Refining a minibinder against a DUF2249 protein

A lone tryptophan, set on a strand among histidines, lysines and prolines, distinguished the site on the target, a DUF2249 domain-containing protein from Mycobacteriales.

Target sequence: MAANELDIRQLRKPDKHPRIFAKYAALQVGESFVLVNNHDPKHLHGEFEADYPGGYDWEYLDKGPTVWRIRIGKLSDTPPPVRRGLELPLKPVESSARQEV

Starting minibinder, 65 residues: GPPSVEYLRRILRRIMRRIMRRILRRAIRRRGGMSAEEIEYERLEMEDIMDNEIEIFLKWYKKNQ

Predicted structure:
């Protein structure tokens, strides 16, 4: 059953990242969706590891070469880290100023 | 003897990075500018695509030695 798939092959590049993270944010703990892509999304995988260490699941269902399917699951309800940008007006600068990430 | 897969991967990555830079510059011109974050995101996405194409070729190369 392909009921909870997000196929990003047809999305314009600026729409891919927001749609993926919106889909993940809408999951309840224990739920998952399947990302369908035309290549191994290694950078995206790194973003999930940086944002949700220990809190997401990543399982290759298909490994290409032309169609890649990855099941992405939510294991914990951990909020994403503080985003880059305006740290001064809203949050203490010290933690952001020492980190270049 | 024929080059190793590891050596060929290095050469192919070098070639593809040059091609990637040309493609990225052309895309920036068409959009009328991109933020540094957008450029970096596009670059990383293109590297993922490049790696996929290289590994497809190297699997063929290994089978056809």
């Amino acid at each position: 059953m392909a009921a909870n798939e997000l196929d990003i092959r047809q999305l314009r590049k600026p729409d891919k990242h927001p749609r993926i993270f919106a889909k993940y944010a809408a999951l309840q703990v224990g739920e998952s969706f399947v990302l369908v892509n035309n290549h191994d999304p290694k950078h995206l995988h790194g973003e999930f590891e940086a944002d949700y260490p220990g809190g997401y699941d990543w399982e290759y269902l298909d490994k290409g070469p032309t169609v890649w399917r990855i099941r992405i699951g939510k294991l914990s309800d951990t909020p994403p880290p503080v985003r880059r940008g305006l740290e001064l007006p809203l949050k203490p600068v010290e933690s952001s100023a020492r980190q270049e990430v | 003897g024929p080059p190793s897969v590891e050596y060929l991967r290095r050469i192919l990555r070098r070639i593809m990075r040059r091609i990637m830079r040309r493609i990225l510059r052309r895309a920036i011109r068409r959009r009328g500018g991109m933020s540094a974050e957008e450029i970096e995101y596009e670059r990383l996405e293109m590297e993922d695509i490049m790696d996929n194409e290289i590994e497809i070729f190297l699997k063929w190369y290994k089978k056809n030695q």

All structures and binding effects here were predicted, and none is an experimental finding. Each variant was made from the best design so far, called the template, and compared with it. Residues belong to the binder unless identified as the target's.

1. By the model's reckoning, the A27->M variant was about as good a binder as the starting design. That design had no reliable placement on the target, and the methionine, in helix 1, found no lasting contact. The template stayed unchanged.

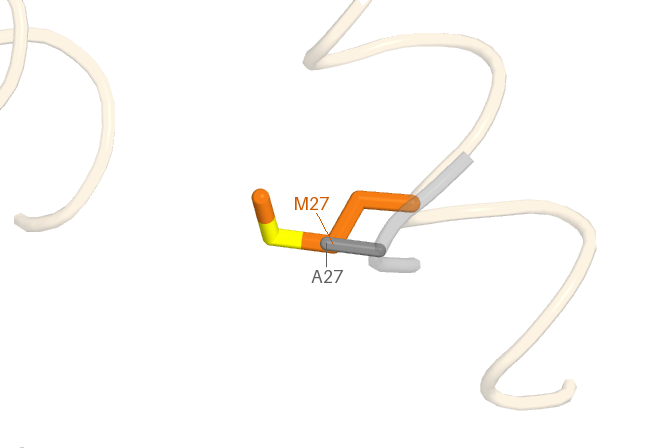
A27->M, with no target residue near enough to draw; close-ups show old side chains in gray, new ones in orange and target residues in blue. Only one of the repeated predictions is pictured each time, with dashes for its possible hydrogen bonds; the text goes by what most predictions agree on, which may be fewer bonds.

2. The affinity of the R31->W, Y41->S, I56->F variant probably sank below the template's. The first replacement lay in the loop and the others in helix 2. Neither design docked convincingly, so contacts could not explain the decline.

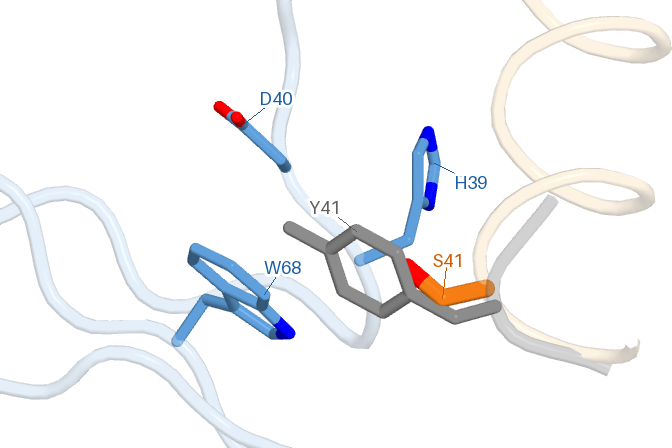
Y41->S with target H39, D40 and W68, the old binder overlaid on the new pose.

3. Applied to the template, E42->D favored binding in the model. The binder now took up a defined position, in which D42 on helix 2 grazed target K13. Aspartate keeps glutamate's charge but is one methylene shorter, so the shorter reach may have suited this spot, although so light a contact hardly explained the gain. This variant became the template.

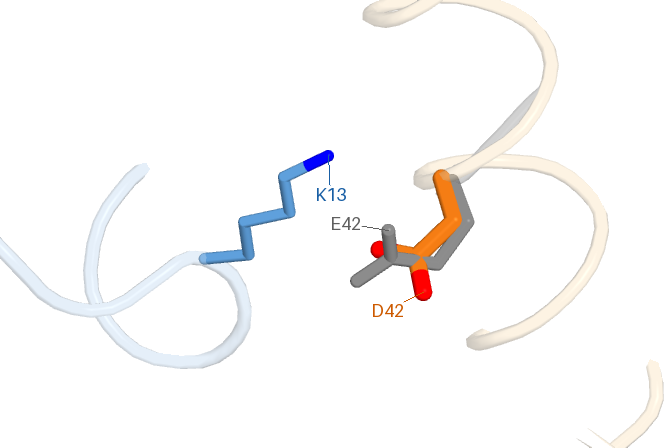
E42->D with target K13, the old binder overlaid on the new pose.

4. The E37->A variant was predicted to bind less strongly. E37, in helix 2, had brushed target L86 and L88, whereas alanine made no persistent contact. Elsewhere, D51 gained packing against target K42. These small changes offered no clear reason for the loss, and the variant was set aside.

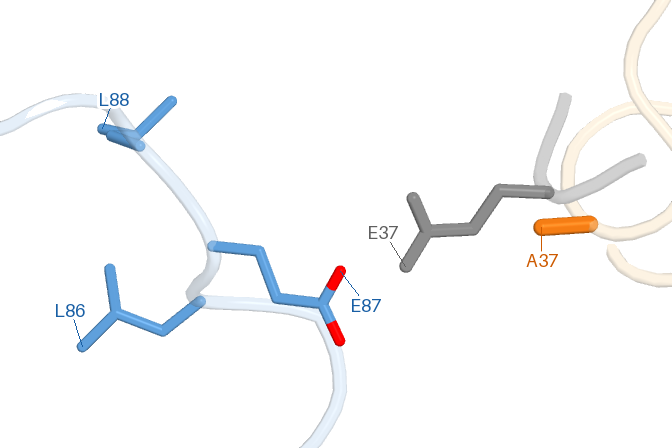
E37->A with target L86, E87 and L88.

5. With R31->S, E37->A and I49->D, the binder ranked far below the template in predicted binding. It no longer docked reliably. R31 had made no regular contact and E37 only faint ones, but I49, in helix 2, had rested against target H39. A charge in place of that nonpolar contact was a plausible cause, though this variant could not separate the three replacements.

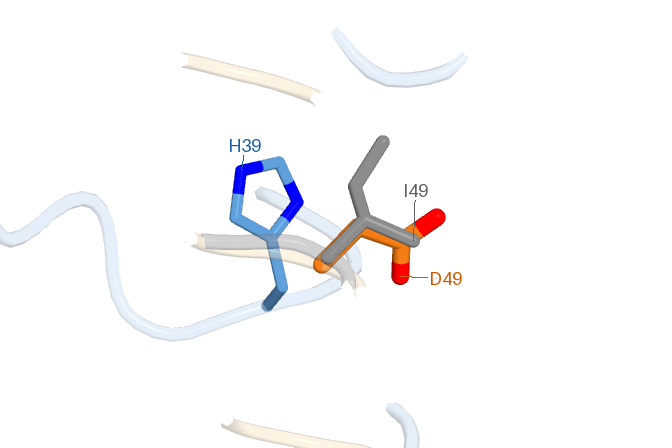
I49->D with target H39, the variant overlaid on the earlier pose.

6. Owing to E37->D, D48->E and D51->N, the modelled complex weakened greatly and lost its defined arrangement. In helix 2, D48 had nestled against target H39, P41, K42 and H43, hydrogen bonding to the backbone of the last two and to the H43 side chain. D51 had formed a salt bridge with target K42. A longer acid may have misfitted that network, and an amide cannot keep a salt bridge, but no replacement was tested alone.

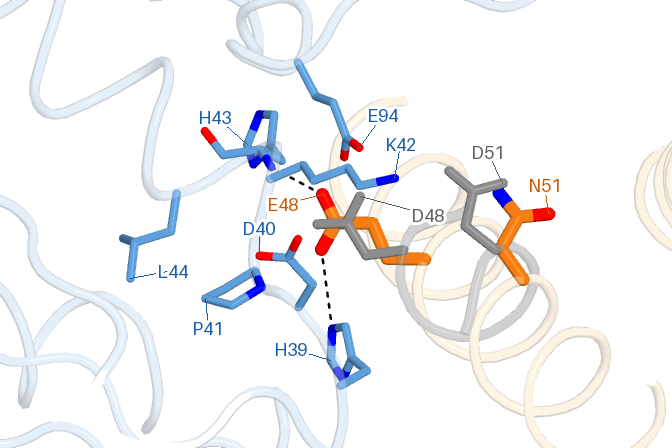
D48->E and D51->N with target H39 through L44 and E94.

7. By the model's reckoning, the R17->D, Y41->I, N52->V variant was a much weaker binder than the template. R17, in helix 1, had no stable partner. Y41 had hydrogen bonded to target H17 and lain against target H17 and L88, while N52, in helix 2, had hydrogen bonded to target W68 and the backbone of target P65. Isoleucine and valine side chains cannot make such bonds, which may be why no dependable placement remained.

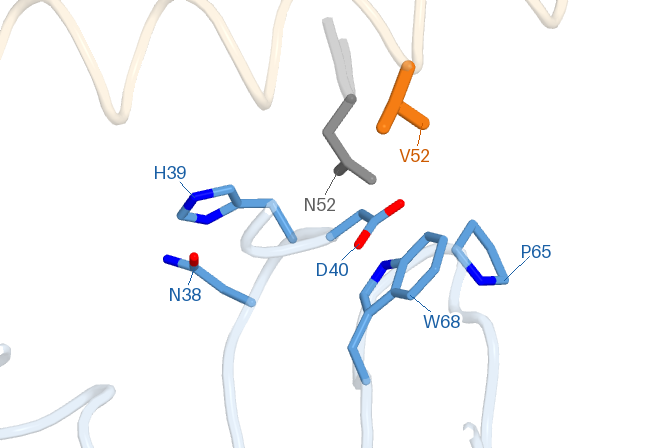
N52->V with target N38, H39, D40, P65 and W68.

8. The computed affinity of the M34->L, I49->D variant sank far below the template's, and its docking became uncertain. M34, in the loop, had not been holding the target. Suspicion therefore fell again on the loss of I49 from its place against target H39.

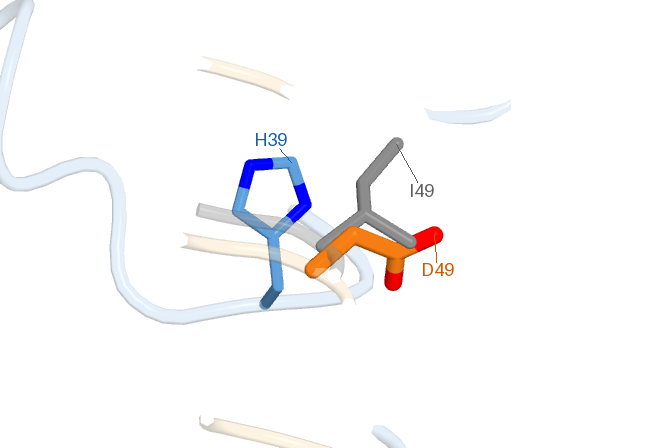
I49->D with target H39.

9. Applied alone to the template, I49->D strongly disfavored predicted binding. This replacement was thus enough to unsettle the complex, and it could account for variants 5 and 8. Isoleucine had offered the ring of target H39 a nonpolar surface, where a carboxylate would probably pay heavily for shedding its water.

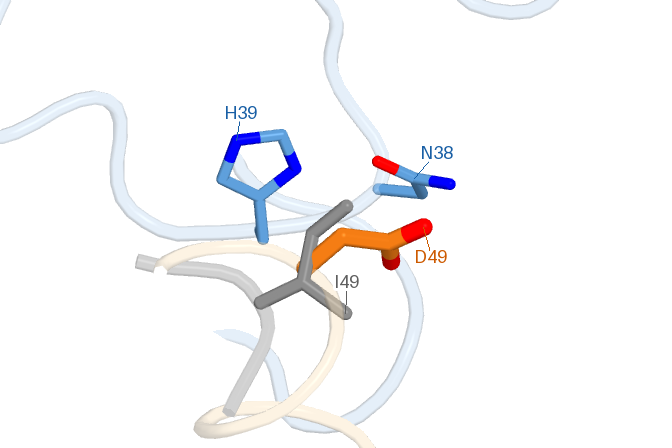
I49->D with target N38 and H39.

10. The E40->V variant was expected to bind about as strongly as the template. Both side chains leaned from helix 2 onto target L88, suggesting that the hydrocarbon stem of glutamate served as well as valine. E40 was retained.

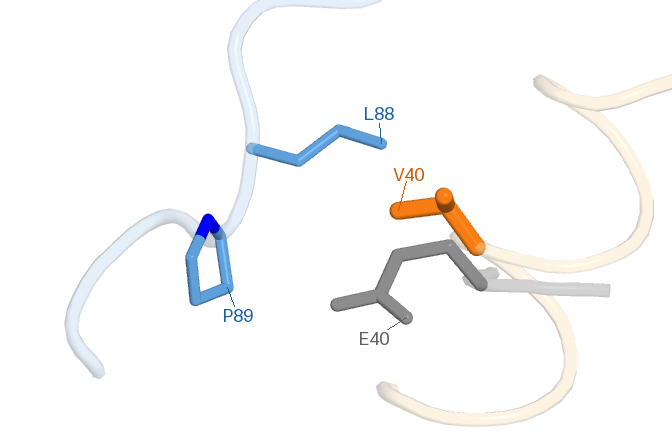
E40->V with target L88 and P89.

11. With Y41->T, L44->A and E47->Y, the design fell far below the template as a predicted binder and had no settled position. Y41 had engaged target H17 and L88. Along the same helix, L44 and E47 had both pressed against target H43, with L44 adding a backbone hydrogen bond. Smaller side chains at 41 and 44 probably left both histidines less well covered, though the individual effects were unresolved.

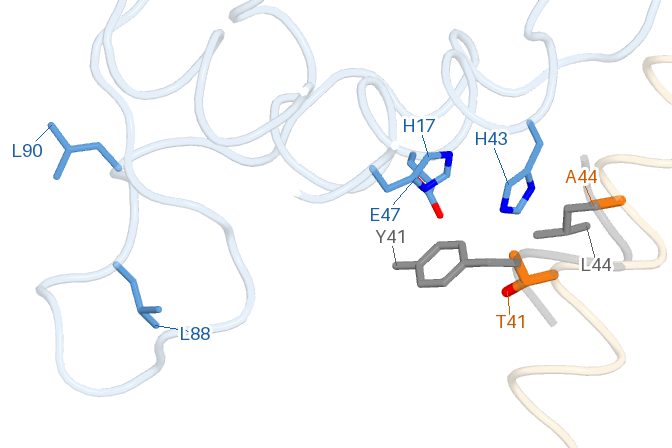
Y41->T and L44->A with target H17, H43, E47, L88 and L90.

12. Owing to R43->E, the computed complex weakened sharply and could no longer be placed with confidence. R43, in helix 2, had made no sustained contact with the target, so contacts did not explain the result. Reversing a charge in an already acidic helix may have disturbed the binder itself.

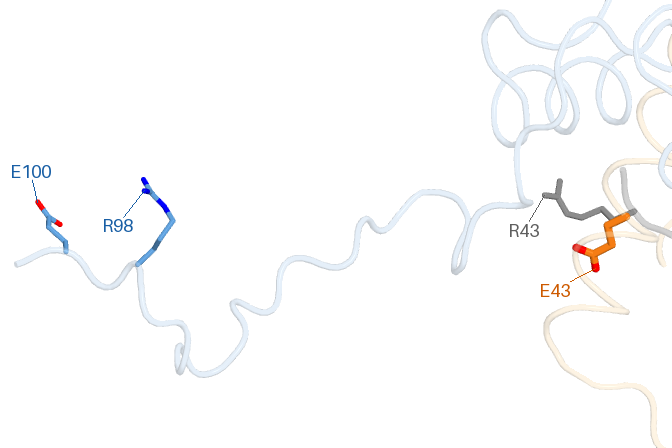
R43->E with target R98 and E100.

13. By the model's reckoning, the R31->S, E37->A, E45->D variant was a stronger binder than the template. In helix 2, position 45 traded a salt bridge with target K16 for a hydrogen bond to target H39, against which it still packed. The binder shifted, bringing M34 onto target P14 and Y41 onto target K16 and L44. A37 now grazed target H17, while S31 stayed free. The shorter acid may have allowed a closer fit, but its effect was not isolated. All three replacements entered the template, although E37->A alone had been unfavorable.

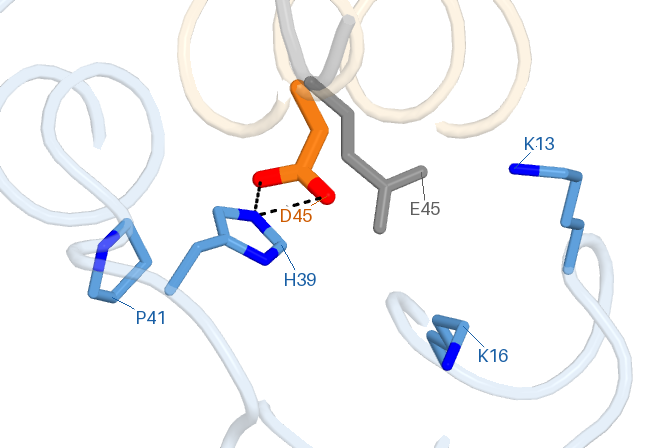
E45->D with target K13, K16, H39 and P41.

14. The E53->N variant's predicted affinity stayed roughly level with the template's. Neither side chain at this helix 2 position held on to the target, so the charge seemed dispensable. The replacement was not carried forward.

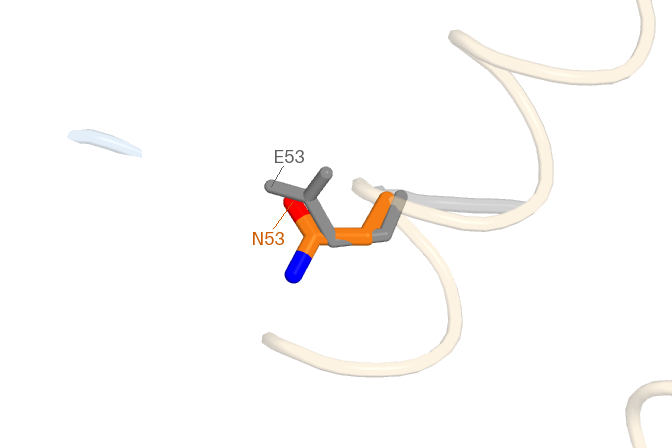
E53->N, with no target residue near enough to draw.

15. Applied together, E38->T, M46->W and E55->F were roughly binding-neutral in the model. All lay in helix 2. Position 38 left target P18 to pack against and hydrogen bond with target H17. W46 lay against target K13, which methionine had only brushed. Position 55 exchanged a faint touch on target R98 for packing against target P65, Q99 and V101, and V5 also reached target V101. However, L44 lost its backbone hydrogen bond to target H43. The added contacts brought no net benefit, and the template stood.

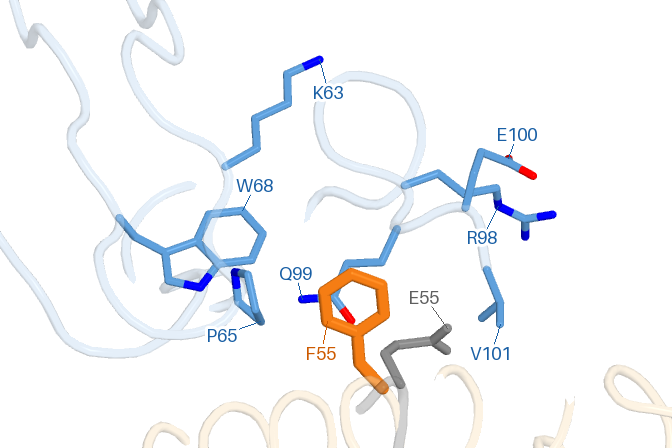
E55->F with target K63, P65, W68 and R98 through V101.

16. The N52->F variant was predicted to bind far less strongly, with no trustworthy docking. N52 had sat against target H39 and hydrogen bonded to target W68 and the backbones of target N38 and P65. Phenylalanine could make none of those bonds and was probably too bulky. A preference for a small polar group also fitted variant 7, which had valine here.

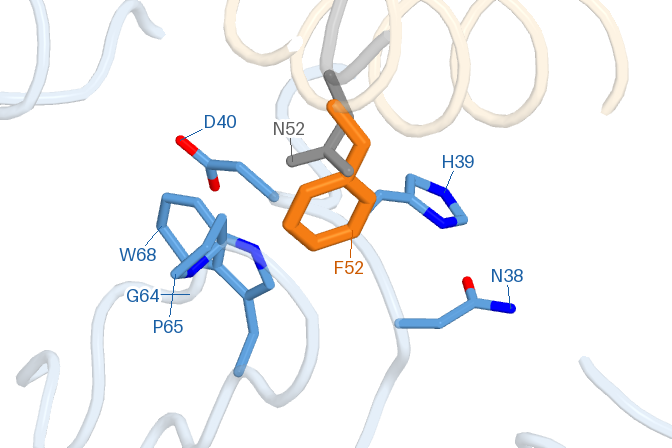
N52->F with target N38, H39, D40, G64, P65 and W68, the variant overlaid on the earlier pose.

17. With D42->N, the binder ranked above the template in predicted binding. Aspartate had simply rested against target K13. Asparagine kept that contact and added a hydrogen bond to the lysine's backbone, plausibly because an amide of the same short reach can donate a bond where a carboxylate cannot. Y41 also gained contact with target I20, while R13 lost a salt bridge with target E94. This variant became the template.

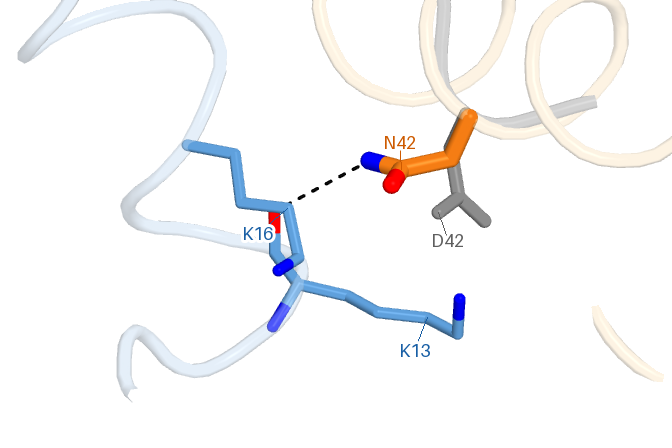
D42->N with target K13 and K16.

18. Owing to M16->F and A27->M, both in helix 1, the modelled complex strengthened. Position 16 made no lasting target contact before or after. M27, unlike alanine, lay against target K13, and M46 now did too. The methionines may have sheltered the lysine's hydrocarbon stem, a chance perhaps unavailable in variant 1, whose template lacked a settled position. A contribution from F16 could not be excluded, and both replacements were kept.

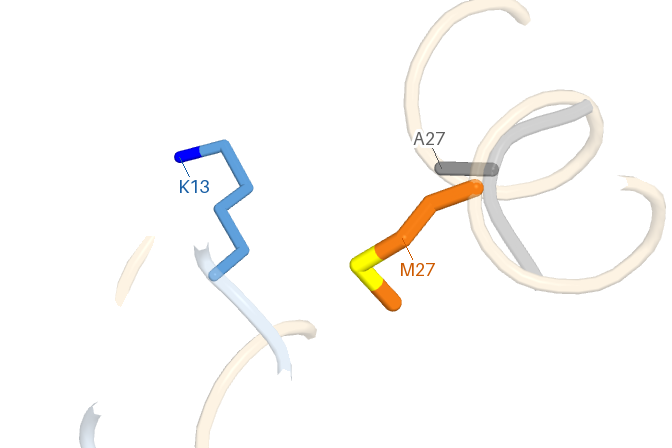
A27->M with target K13, the old binder overlaid on the new pose.

Variant 18 was the best design overall, with a confidently modelled interface and far better predicted binding than the start. It carried M16->F, A27->M, R31->S, E37->A, E42->N and E45->D.

Final sequence: GPPSVEYLRRILRRIFRRIMRRILRRMIRRSGGMSAAEIEYNRLDMEDIMDNEIEIFLKWYKKNQ

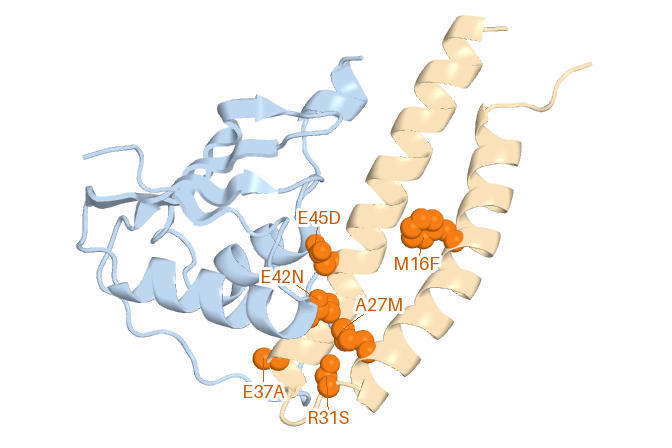
The final complex, with the target in pale blue, the binder in pale orange and side chains that differ from the start as orange spheres.

Against this target, the predictions favored a helix laid across target H17, H39 and H43. Broad or nonpolar side chains covered these rings: Y41 against target K16, H17, I20 and L44, the binder's own L44 against target H43 and L90, and I49 against target H39. Short polar side chains supplied the specific bonds: N42 to the backbone of target K13, D45 to target H39, D48 to target K42 and H43, and D51 in a salt bridge with target K42. Asparagine was also favored at 52, beside target H39, although its earlier hydrogen bonds were absent from the final model. Around this core, M27 and M46 met target K13, while M34, E38 and I56 rested on target P14, P18 and P65, respectively.

The clearest things to avoid, each tested alone, were aspartate at 49, a bulky aromatic ring at 52 and charge reversal at 43. Combinations that removed Y41, shortened the binder's L44, or lengthened D48 while neutralizing D51 were also disfavored. Positions 40 and 53 tolerated the replacements tried, and a variant with larger aromatics at 46 and 55 brought no predicted gain.